Engineer: The target is the high frequency lysogenization protein HflD homolog from Idiomarina loihiensis.

Target sequence: MNEWQQRVIALAGMSLSAMAVQKLARSGELYPESISNTLVHSLLQQNPDNIEDIYGGLDNIKPGIQAFIRQAGSNKNKDIEVTRYLIGLIHLSRRLLKQPDILNLLGERITQVKRQKEEFEFENYRIQQSLAGIYRELISPLGQPIRINGNPEFLKRDSNQHHIRTLLLAGIRSAVLWQQVGGKRRHFVFSRKKMLDTAQQLLHVA

Starting binder: MKLSKKLIETIVKIAEEDDEDLSDEELDEAFDFMSKVSKYLYEKYGIEIKPYKRGDPYFSSFADNIATILFFVRDELGIEFDLKEE

Structure prediction before any mutation:
């Protein structure tokens, strides 16, 4: 994949994360389950051969590509709340990249969670609890917290809070990846057509 | 509202903390515009983005928030970019 395809896939991961957080916060449920599985998979992939392997294949990230097109295109029905979550993800990821010690510790903590899942066969709720702890301890202190709006009844539940933080952590990982593959804020101003054309091309890959 | 290429580039430089070569006039113009966007977002959508003046440690964060939201909702804000993209 070329640089623009890689940048769009990373933007798709961030967009999928933001959309997933909104769905879970508003309805208490996230469907299909493959959305959560894709984002958790992306957190645990530390040495991918290529960018699509981070998400378990191109088909898994296509819903994120669609979400990106919706938010970045000329669609009148853009979701401002999803946009606000995207802003928060980009902002915190930029601060994370400026602190190499925290970034290294994040990698070490992710390795421990991967071991929990693969070697000790921890259940999903424990994995989400571990990932949520990483977000709270390493990401949240970096800057202004991302305020999540939704149904207070769902937001008060510990399992939903852990799940939301897990999704946000995956969004941070995708935002870091975007910057690592040369993504720049300038691209949204000066290369918007290129990004949208690349996103449409990726949707049509069989 | 019309957004010139130079104003966009100024806002992006502030957000990237690459604004050492910008004049006081450029910084003031960018802050005035960003403040108008912040006010509009609050009035129209209830979105609060606190403005920070140049010299404040959060000035770049303010520009970052404004630049990012402009990129995704410029059509809804009625903002025309005075430049050709690709």
């Amino acid at each position: 994949m070329n640089e623009w395809q890689q940048r769009v896939i990373a933007l798709a991961g961030m967009s999928l994360s933001a959309m997933a957080v909104q769905k879970l916060a508003r309805s208490g449920e996230l469907y299909p389950e493959s959305i959560s599985n894709t984002l958790v998979h992306s957190l645990l992939q530390q040495n991918p051969d290529n960018i699509e392997d981070i998400y378990g294949g191109l088909d898994n990230i296509k819903p994120g590509i669609q979400a990106f097109i919706r938010q970045a295109g000329s669609n009148k029905n853009k979701d401002i709340e999803v946009t606000r979550y995207l802003i928060g993800l980009i902002h915190l990821s930029r601060r994370l990249l400026k602190q190499p010690d925290i970034l290294n510790l994040l990698g070490e903590r992710i390795t421990q969670v991967k071991r929990q899942k693969e070697e000790f066969e921890f259940e999903n709720y424990r994995i989400q609890q571990s990932l949520a702890g990483i977000y709270r301890e390493l990401i949240s202190p970096l800057g202004q917290p991302i305020r999540i709006n939704g149904n207070p009844e769902f937001l008060k539940r510990d399992s939903n809070q852990h799940h939301i933080r897990t999704l946000l952590l995956a969004g941070i990982r995708s935002a870091v990846l975007w910057q690592q593959v040369g993504g720049k804020r300038r691209h949204f101003v000066f290369s918007r057509k290129k990004m949208l054309d690349t996103a449409q091309q990726l949707l049509h890959v069989a | 509202m019309k957004l010139s290429k130079k104003l966009i580039e100024t806002i992006v430089k502030i957000a990237e903390e690459d604004d050492e070569d910008l004049s006081d006039e450029e910084l003031d113009e960018a802050f005035d515009f960003m403040s108008k966007v912040s006010k509009y977002l609050y009035e129209k959508y209830g979105i609060e983005i606190k403005p920070y003046k140049r010299g404040d440690p959060y000035f770049s964060s303010f520009a970052d928030n404004i630049a990012t939201i402009l990129f995704f909702v410029r059509d809804e804000l009625g903002i025309e970019f005075d430049l050709k993209e690709e």

Analyst: All structures here, and all verdicts on whether binding rises, falls or holds, are computed rather than measured.

Engineer: Weaker or stronger: the binder with p.Ala15Lys + p.Glu17Trp + p.Tyr45Ile?

Analyst: Weaker than the start, as predicted. Originally, Ala15 in helix 1 hydrogen-bonds through its backbone to target Arg94, loop residue Glu17 pairs with target Lys98, and Tyr45 in helix 2 rests against target Ile80. The variant cannot be placed reliably, but losing negative charge beside basic residues may hurt.

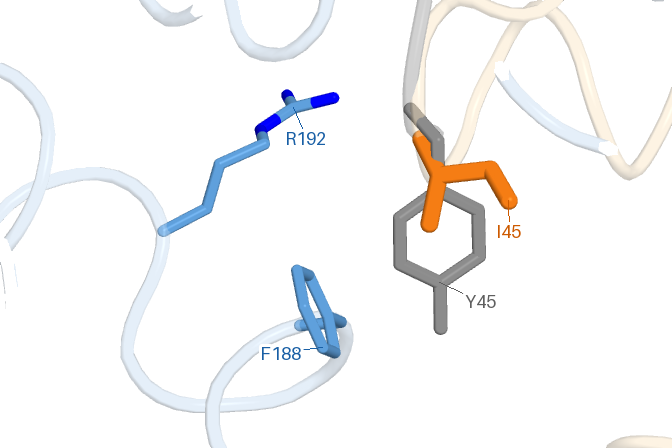
The p.Tyr45Ile site, old binder overlaid on the new pose: old side chain gray, new orange, target Phe188 and Arg192 blue. Only one of the repeated predictions is pictured each time, with dashes for its possible hydrogen bonds; some don't hold up in repeat predictions, and the text doesn't count them.

Engineer: Can p.Glu9Lys + p.Asn65Asp + p.Glu76Leu out-bind the current lead, still the starting design?

Analyst: No, a tie is predicted. Lys9 in helix 1 still touches target Phe190. In helix 3, Asp65 trades contact with target Ile87 for a hydrogen bond to target His91, while Leu76 stays against target Lys78 but loses the salt bridge. These changes may cancel.

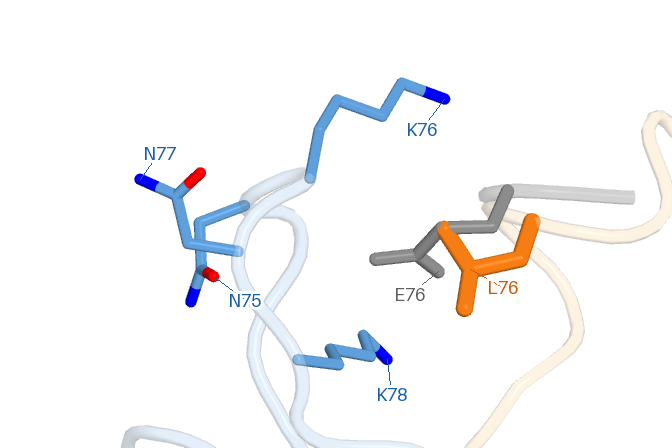
The p.Glu76Leu mutation beside target Lys76 and Lys78.

Engineer: What's the binding verdict on p.Tyr58Asp?

Analyst: Indifferent: no real predicted change. This loop residue goes from grazing target Arg95 to forming a salt bridge with it. Losses elsewhere, including binder Glu17's bridge to target Lys98, may offset that.

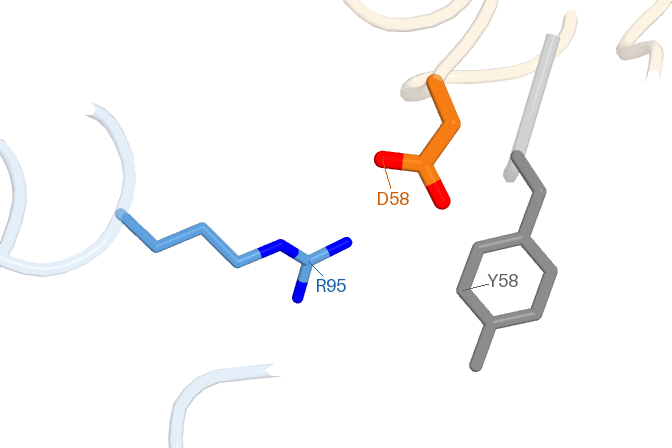
The p.Tyr58Asp mutation beside target Arg95.

Engineer: Is the binder worse after p.Glu17Asp + p.Ser61Thr?

Analyst: No, modelled binding is about the same. Glu17 pairs with target Lys98, and Ser61 in helix 3 hydrogen-bonds to target Arg95. The replacements conserve charge and hydroxyl respectively, though their contacts are uncertain.

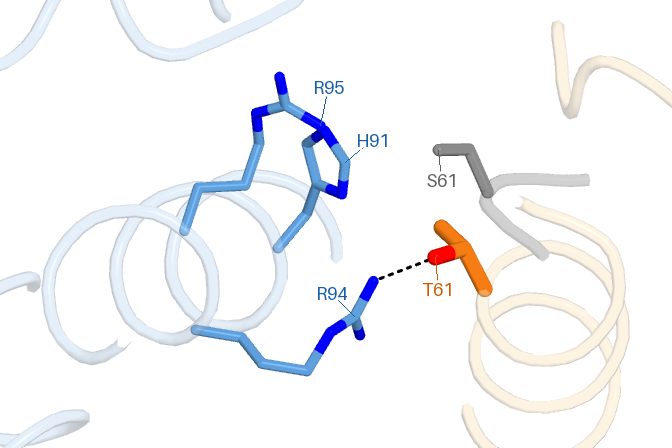
The p.Ser61Thr mutation with target His91, Arg94 and Arg95.

Engineer: If the binder carried p.Asn65Tyr + p.Phe71Met + p.Phe72Arg, would binding strengthen?

Analyst: No, it is predicted to weaken. Along helix 3, Asn65 meets target Ile87, Phe71 covers target Phe188 and Val189, and Phe72 nestles among target Gln71, Ala72, Thr83, Leu86 and Phe188. No dependable pose emerges, but arginine probably suits that largely nonpolar pocket poorly.

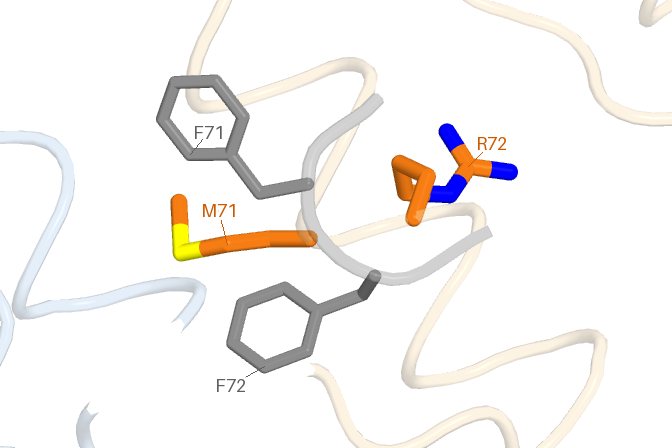
The p.Phe71Met + p.Phe72Arg sites, old binder overlaid on the new pose.

Engineer: Weaker or stronger with p.Phe71Glu + p.Glu76Gln + p.Glu86Trp?

Analyst: Weaker, by prediction. Glu71 puts charge where a ring met hydrophobic target residues, and Gln76 cannot keep the salt bridge to target Lys78. Terminal Glu86 only brushes target Phe190. With the new contacts unresolved, blame remains unassigned.

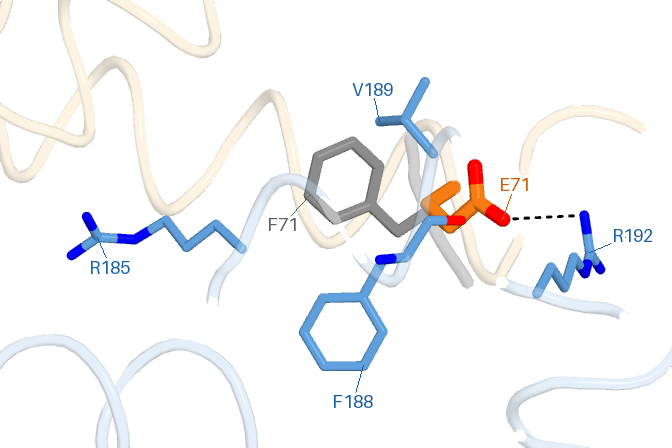
The p.Phe71Glu mutation with target Phe188 and Val189.

Engineer: Can p.Tyr45Ile + p.Phe72Leu out-bind the current lead?

Analyst: No, it is expected to fall short. The rings against target Ile80 and in the target's Leu86 pocket become smaller aliphatic groups. Their placement is uncertain, but hydrophobicity alone seems insufficient for at least one site.

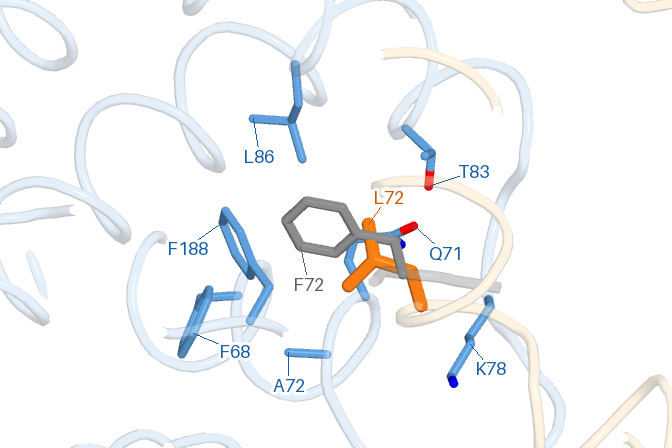
The p.Phe72Leu mutation with target Ala72, Leu86 and Phe188.

Engineer: What's the verdict on p.Tyr45Met?

Analyst: Indifferent: computed binding holds. Methionine only skims target Ile80, where tyrosine sits snugly, suggesting this ring is dispensable.

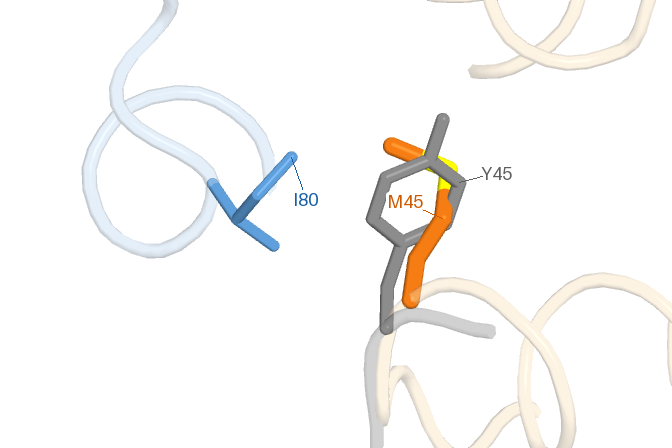
The p.Tyr45Met site near target Ile80, old binder overlaid on the new pose.

Engineer: Is the binder worse after p.Phe72His?

Analyst: Yes, it is predicted to bind worse. This variant isolates binder position 72. Its pose is unreliable, but histidine's smaller, more polar ring plausibly fits less well than phenylalanine against target Leu86 and Phe188.

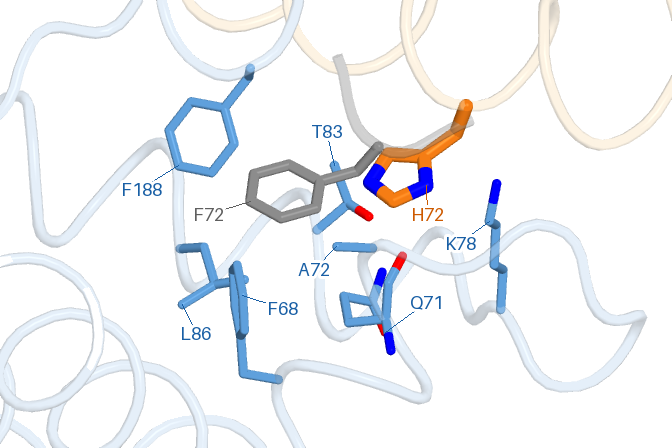
The p.Phe72His mutation with target Thr83, Leu86 and Phe188.

Engineer: Would p.Thr10Glu + p.Val12Gln + p.Asp64Leu strengthen binding?

Analyst: No, modelled binding weakens instead. In helix 1, Thr10 has no lasting contact and Val12 hardly reaches target Arg186. Asp64 in helix 3 forms a salt bridge with target Arg185, which leucine cannot. That loss is a plausible cause, though the new arrangement is unclear.

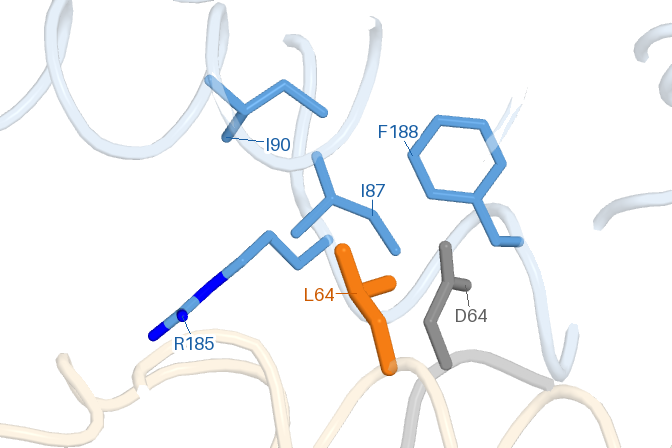
The p.Asp64Leu site with target Ile87 and Arg185, old binder overlaid on the new pose.

Engineer: Weaker or stronger with p.Glu16Trp + p.Phe72Ser + p.Arg74Asp?

Analyst: Weaker, the prediction says. Glu16 in helix 1 lightly touches target arginines, and Arg74 in helix 3 lies against target Arg192. The new contacts are unknown, but serine probably underfills Phe72's pocket, which could mask any benefit from an acid near that arginine.

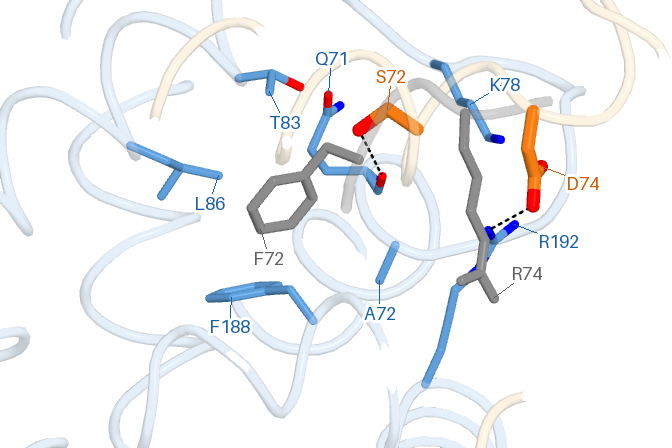
The p.Phe72Ser + p.Arg74Asp mutations with target Leu86, Phe188 and Arg192.

Engineer: Can p.Asp64Leu + p.Arg74Gly + p.Glu76Asp out-bind the current lead?

Analyst: No, its predicted binding falls short. Leu64 again forfeits the bridge to target Arg185, Gly74 removes the side chain against target Arg192, and Asp76 shortens target Lys78's partner. Without a trustworthy pose, binder position 64 is only a recurring suspect.

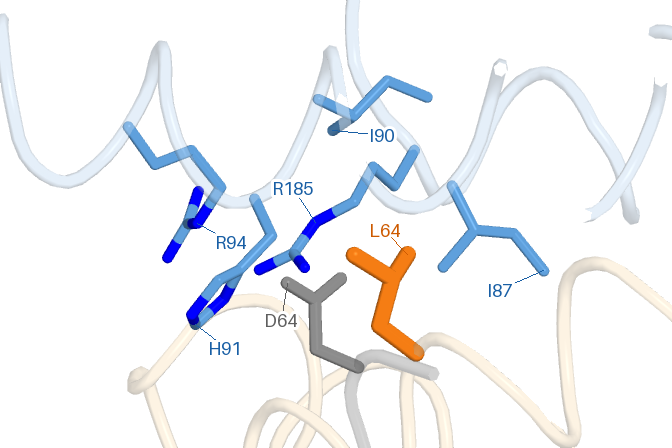
The p.Asp64Leu mutation with target His91, Arg94 and Arg185.

Engineer: What's the verdict on p.Ser61Asp + p.Ala67Leu + p.Leu83Phe?

Analyst: Favorable: far stronger predicted binding, making this the current lead. Where Ser61 hydrogen-bonds to target Arg95, Asp61 forms salt bridges with target Arg94, Arg95 and Lys98 and touches target His91. Leu67 in helix 3 just reaches target Arg185, Phe188 and Val189, where alanine has no stable contact. Loop residue Phe83 keeps leucine's contact with target Phe190 and adds target Val189. Matching the basic cluster probably helps, as may the extra hydrophobic surface, but no mutation is isolated.

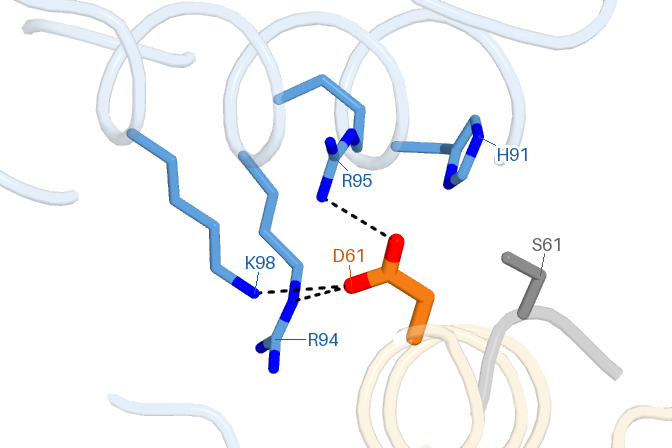
The p.Ser61Asp mutation with target His91, Arg94, Arg95 and Lys98.

Engineer: Is that lead worse after p.Glu86Ser?

Analyst: No, it is expected to bind similarly. Glu86 leans on target Phe190, their backbones hydrogen-bonded, whereas serine scarcely touches it. These terminal contacts appear to contribute little.

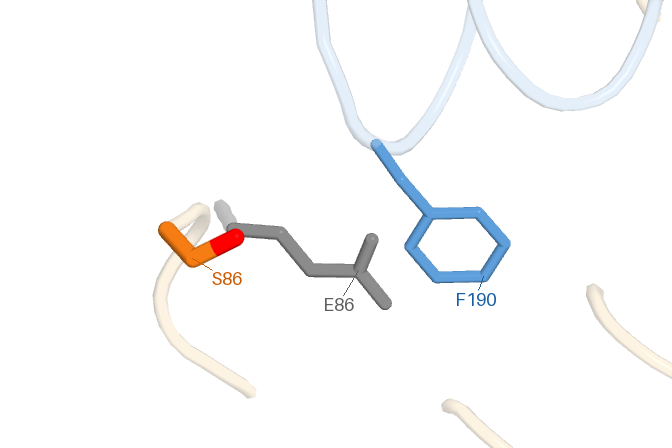
The p.Glu86Ser mutation beside target Phe190.

Engineer: If the binder carried p.Glu16Tyr, would binding strengthen?

Analyst: Yes, it is predicted to, and this becomes the current lead. Glutamate merely grazes target Arg186, while tyrosine lies along target Arg185 and hydrogen-bonds to its backbone. A ring tipped with a hydroxyl can do both jobs, which may explain the gain.

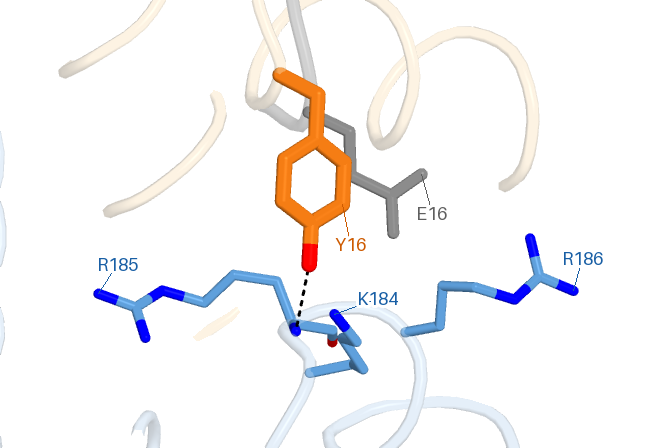
The p.Glu16Tyr mutation with target Lys184, Arg185 and Arg186.

Engineer: Weaker or stronger with p.Tyr16Glu + p.Val73Leu?

Analyst: Neither, as modelled, so the current lead stays. Glu16 gives up tyrosine's hold on target Arg185, while the longer Leu73 in helix 3 firms up a faint contact with target Thr83, perhaps compensating.

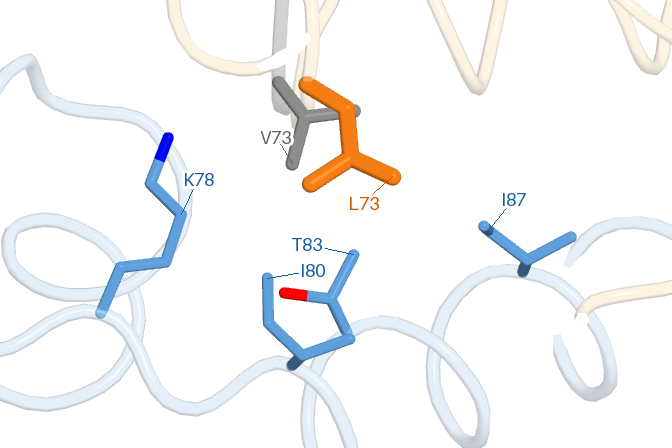
The p.Val73Leu mutation with target Ile80 and Thr83.

Engineer: Can p.Ile8Ala + p.Glu9Lys out-bind the current lead?

Analyst: Yes, by prediction it can, and it takes over. In helix 1, Ala8 loses target Val189 and Lys9 loses a salt bridge to target Arg186, though both still touch target Phe190. Binder Leu67 now settles against target Phe188 and Val189. A smaller residue 8 might permit that shift, but the contacts do not clearly explain the gain.

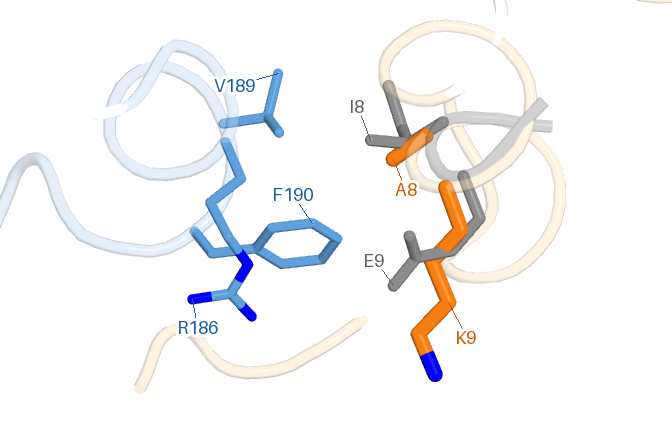
The p.Ile8Ala + p.Glu9Lys mutations with target Arg186, Val189 and Phe190.

Engineer: What's the verdict on p.Tyr16Glu + p.Arg74Gly?

Analyst: Indifferent: no real computed change, so neither is kept. Their contacts with target Arg185 and Arg192 disappear. Relief of the repulsion between binder Arg74 and target Arg192, plus a new bridge from binder Glu17 to target Arg94, may balance that.

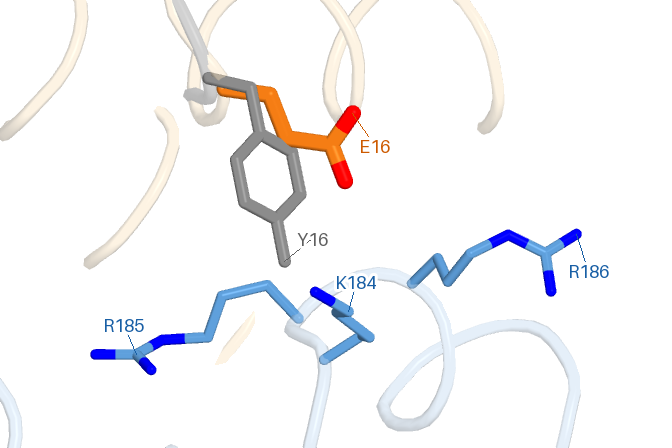
The p.Tyr16Glu mutation with target Lys184, Arg185 and Arg186.

Engineer: Is the binder worse after p.Glu76Asp?

Analyst: No, predicted binding is about the same, and the current lead stands. The shorter acid still forms the salt bridge with target Lys78.

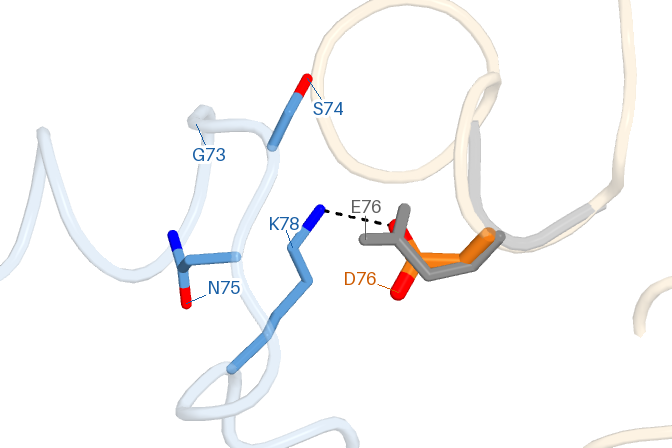
The p.Glu76Asp mutation with target Ser74 and Lys78.

Engineer: Which design ranks best overall?

Analyst: The one carrying p.Ile8Ala + p.Glu9Lys + p.Glu16Tyr + p.Ser61Asp + p.Ala67Leu + p.Leu83Phe. Its interface is confidently modelled, and its predicted binding is far stronger than the start's.

Its sequence: MKLSKKLAKTIVKIAYEDDEDLSDEELDEAFDFMSKVSKYLYEKYGIEIKPYKRGDPYFSDFADNILTILFFVRDELGIEFDFKEE

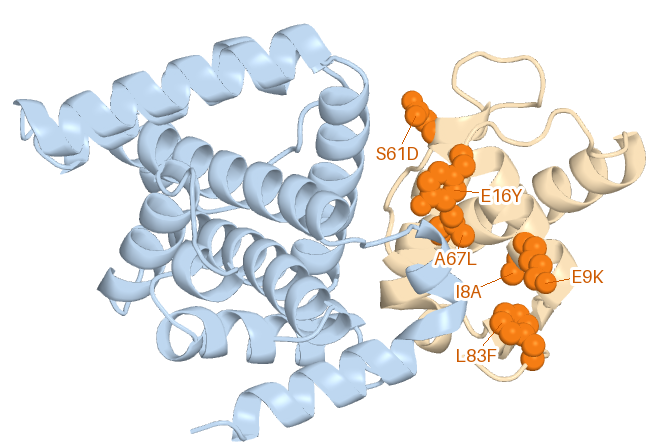
The final complex, target pale blue and binder pale orange, with side chains that differ from the start as orange spheres.

Engineer: What does this target want from a binder?

Analyst: The predictions favor a helix 3 that combines acids with hydrophobic side chains. Binder Asp61 and Asp64 face the basic patch of target Arg94, Arg95, Lys98 and Arg185. Binder Phe72 fills the pocket by target Leu86, while binder Leu67, Phe71 and, beyond the helix, Phe83 cover target Phe188 through Phe190. Of these, only position 72 is varied alone.

In helix 1, they favor Tyr16 against target Arg185, and Ala8 with Lys9 as a pair. Binder positions 45, 58, 76 and 86 tolerate some change. They argue against smaller or polar residues at binder position 72 and, less directly, against charge at 71 or losing the acid at 64.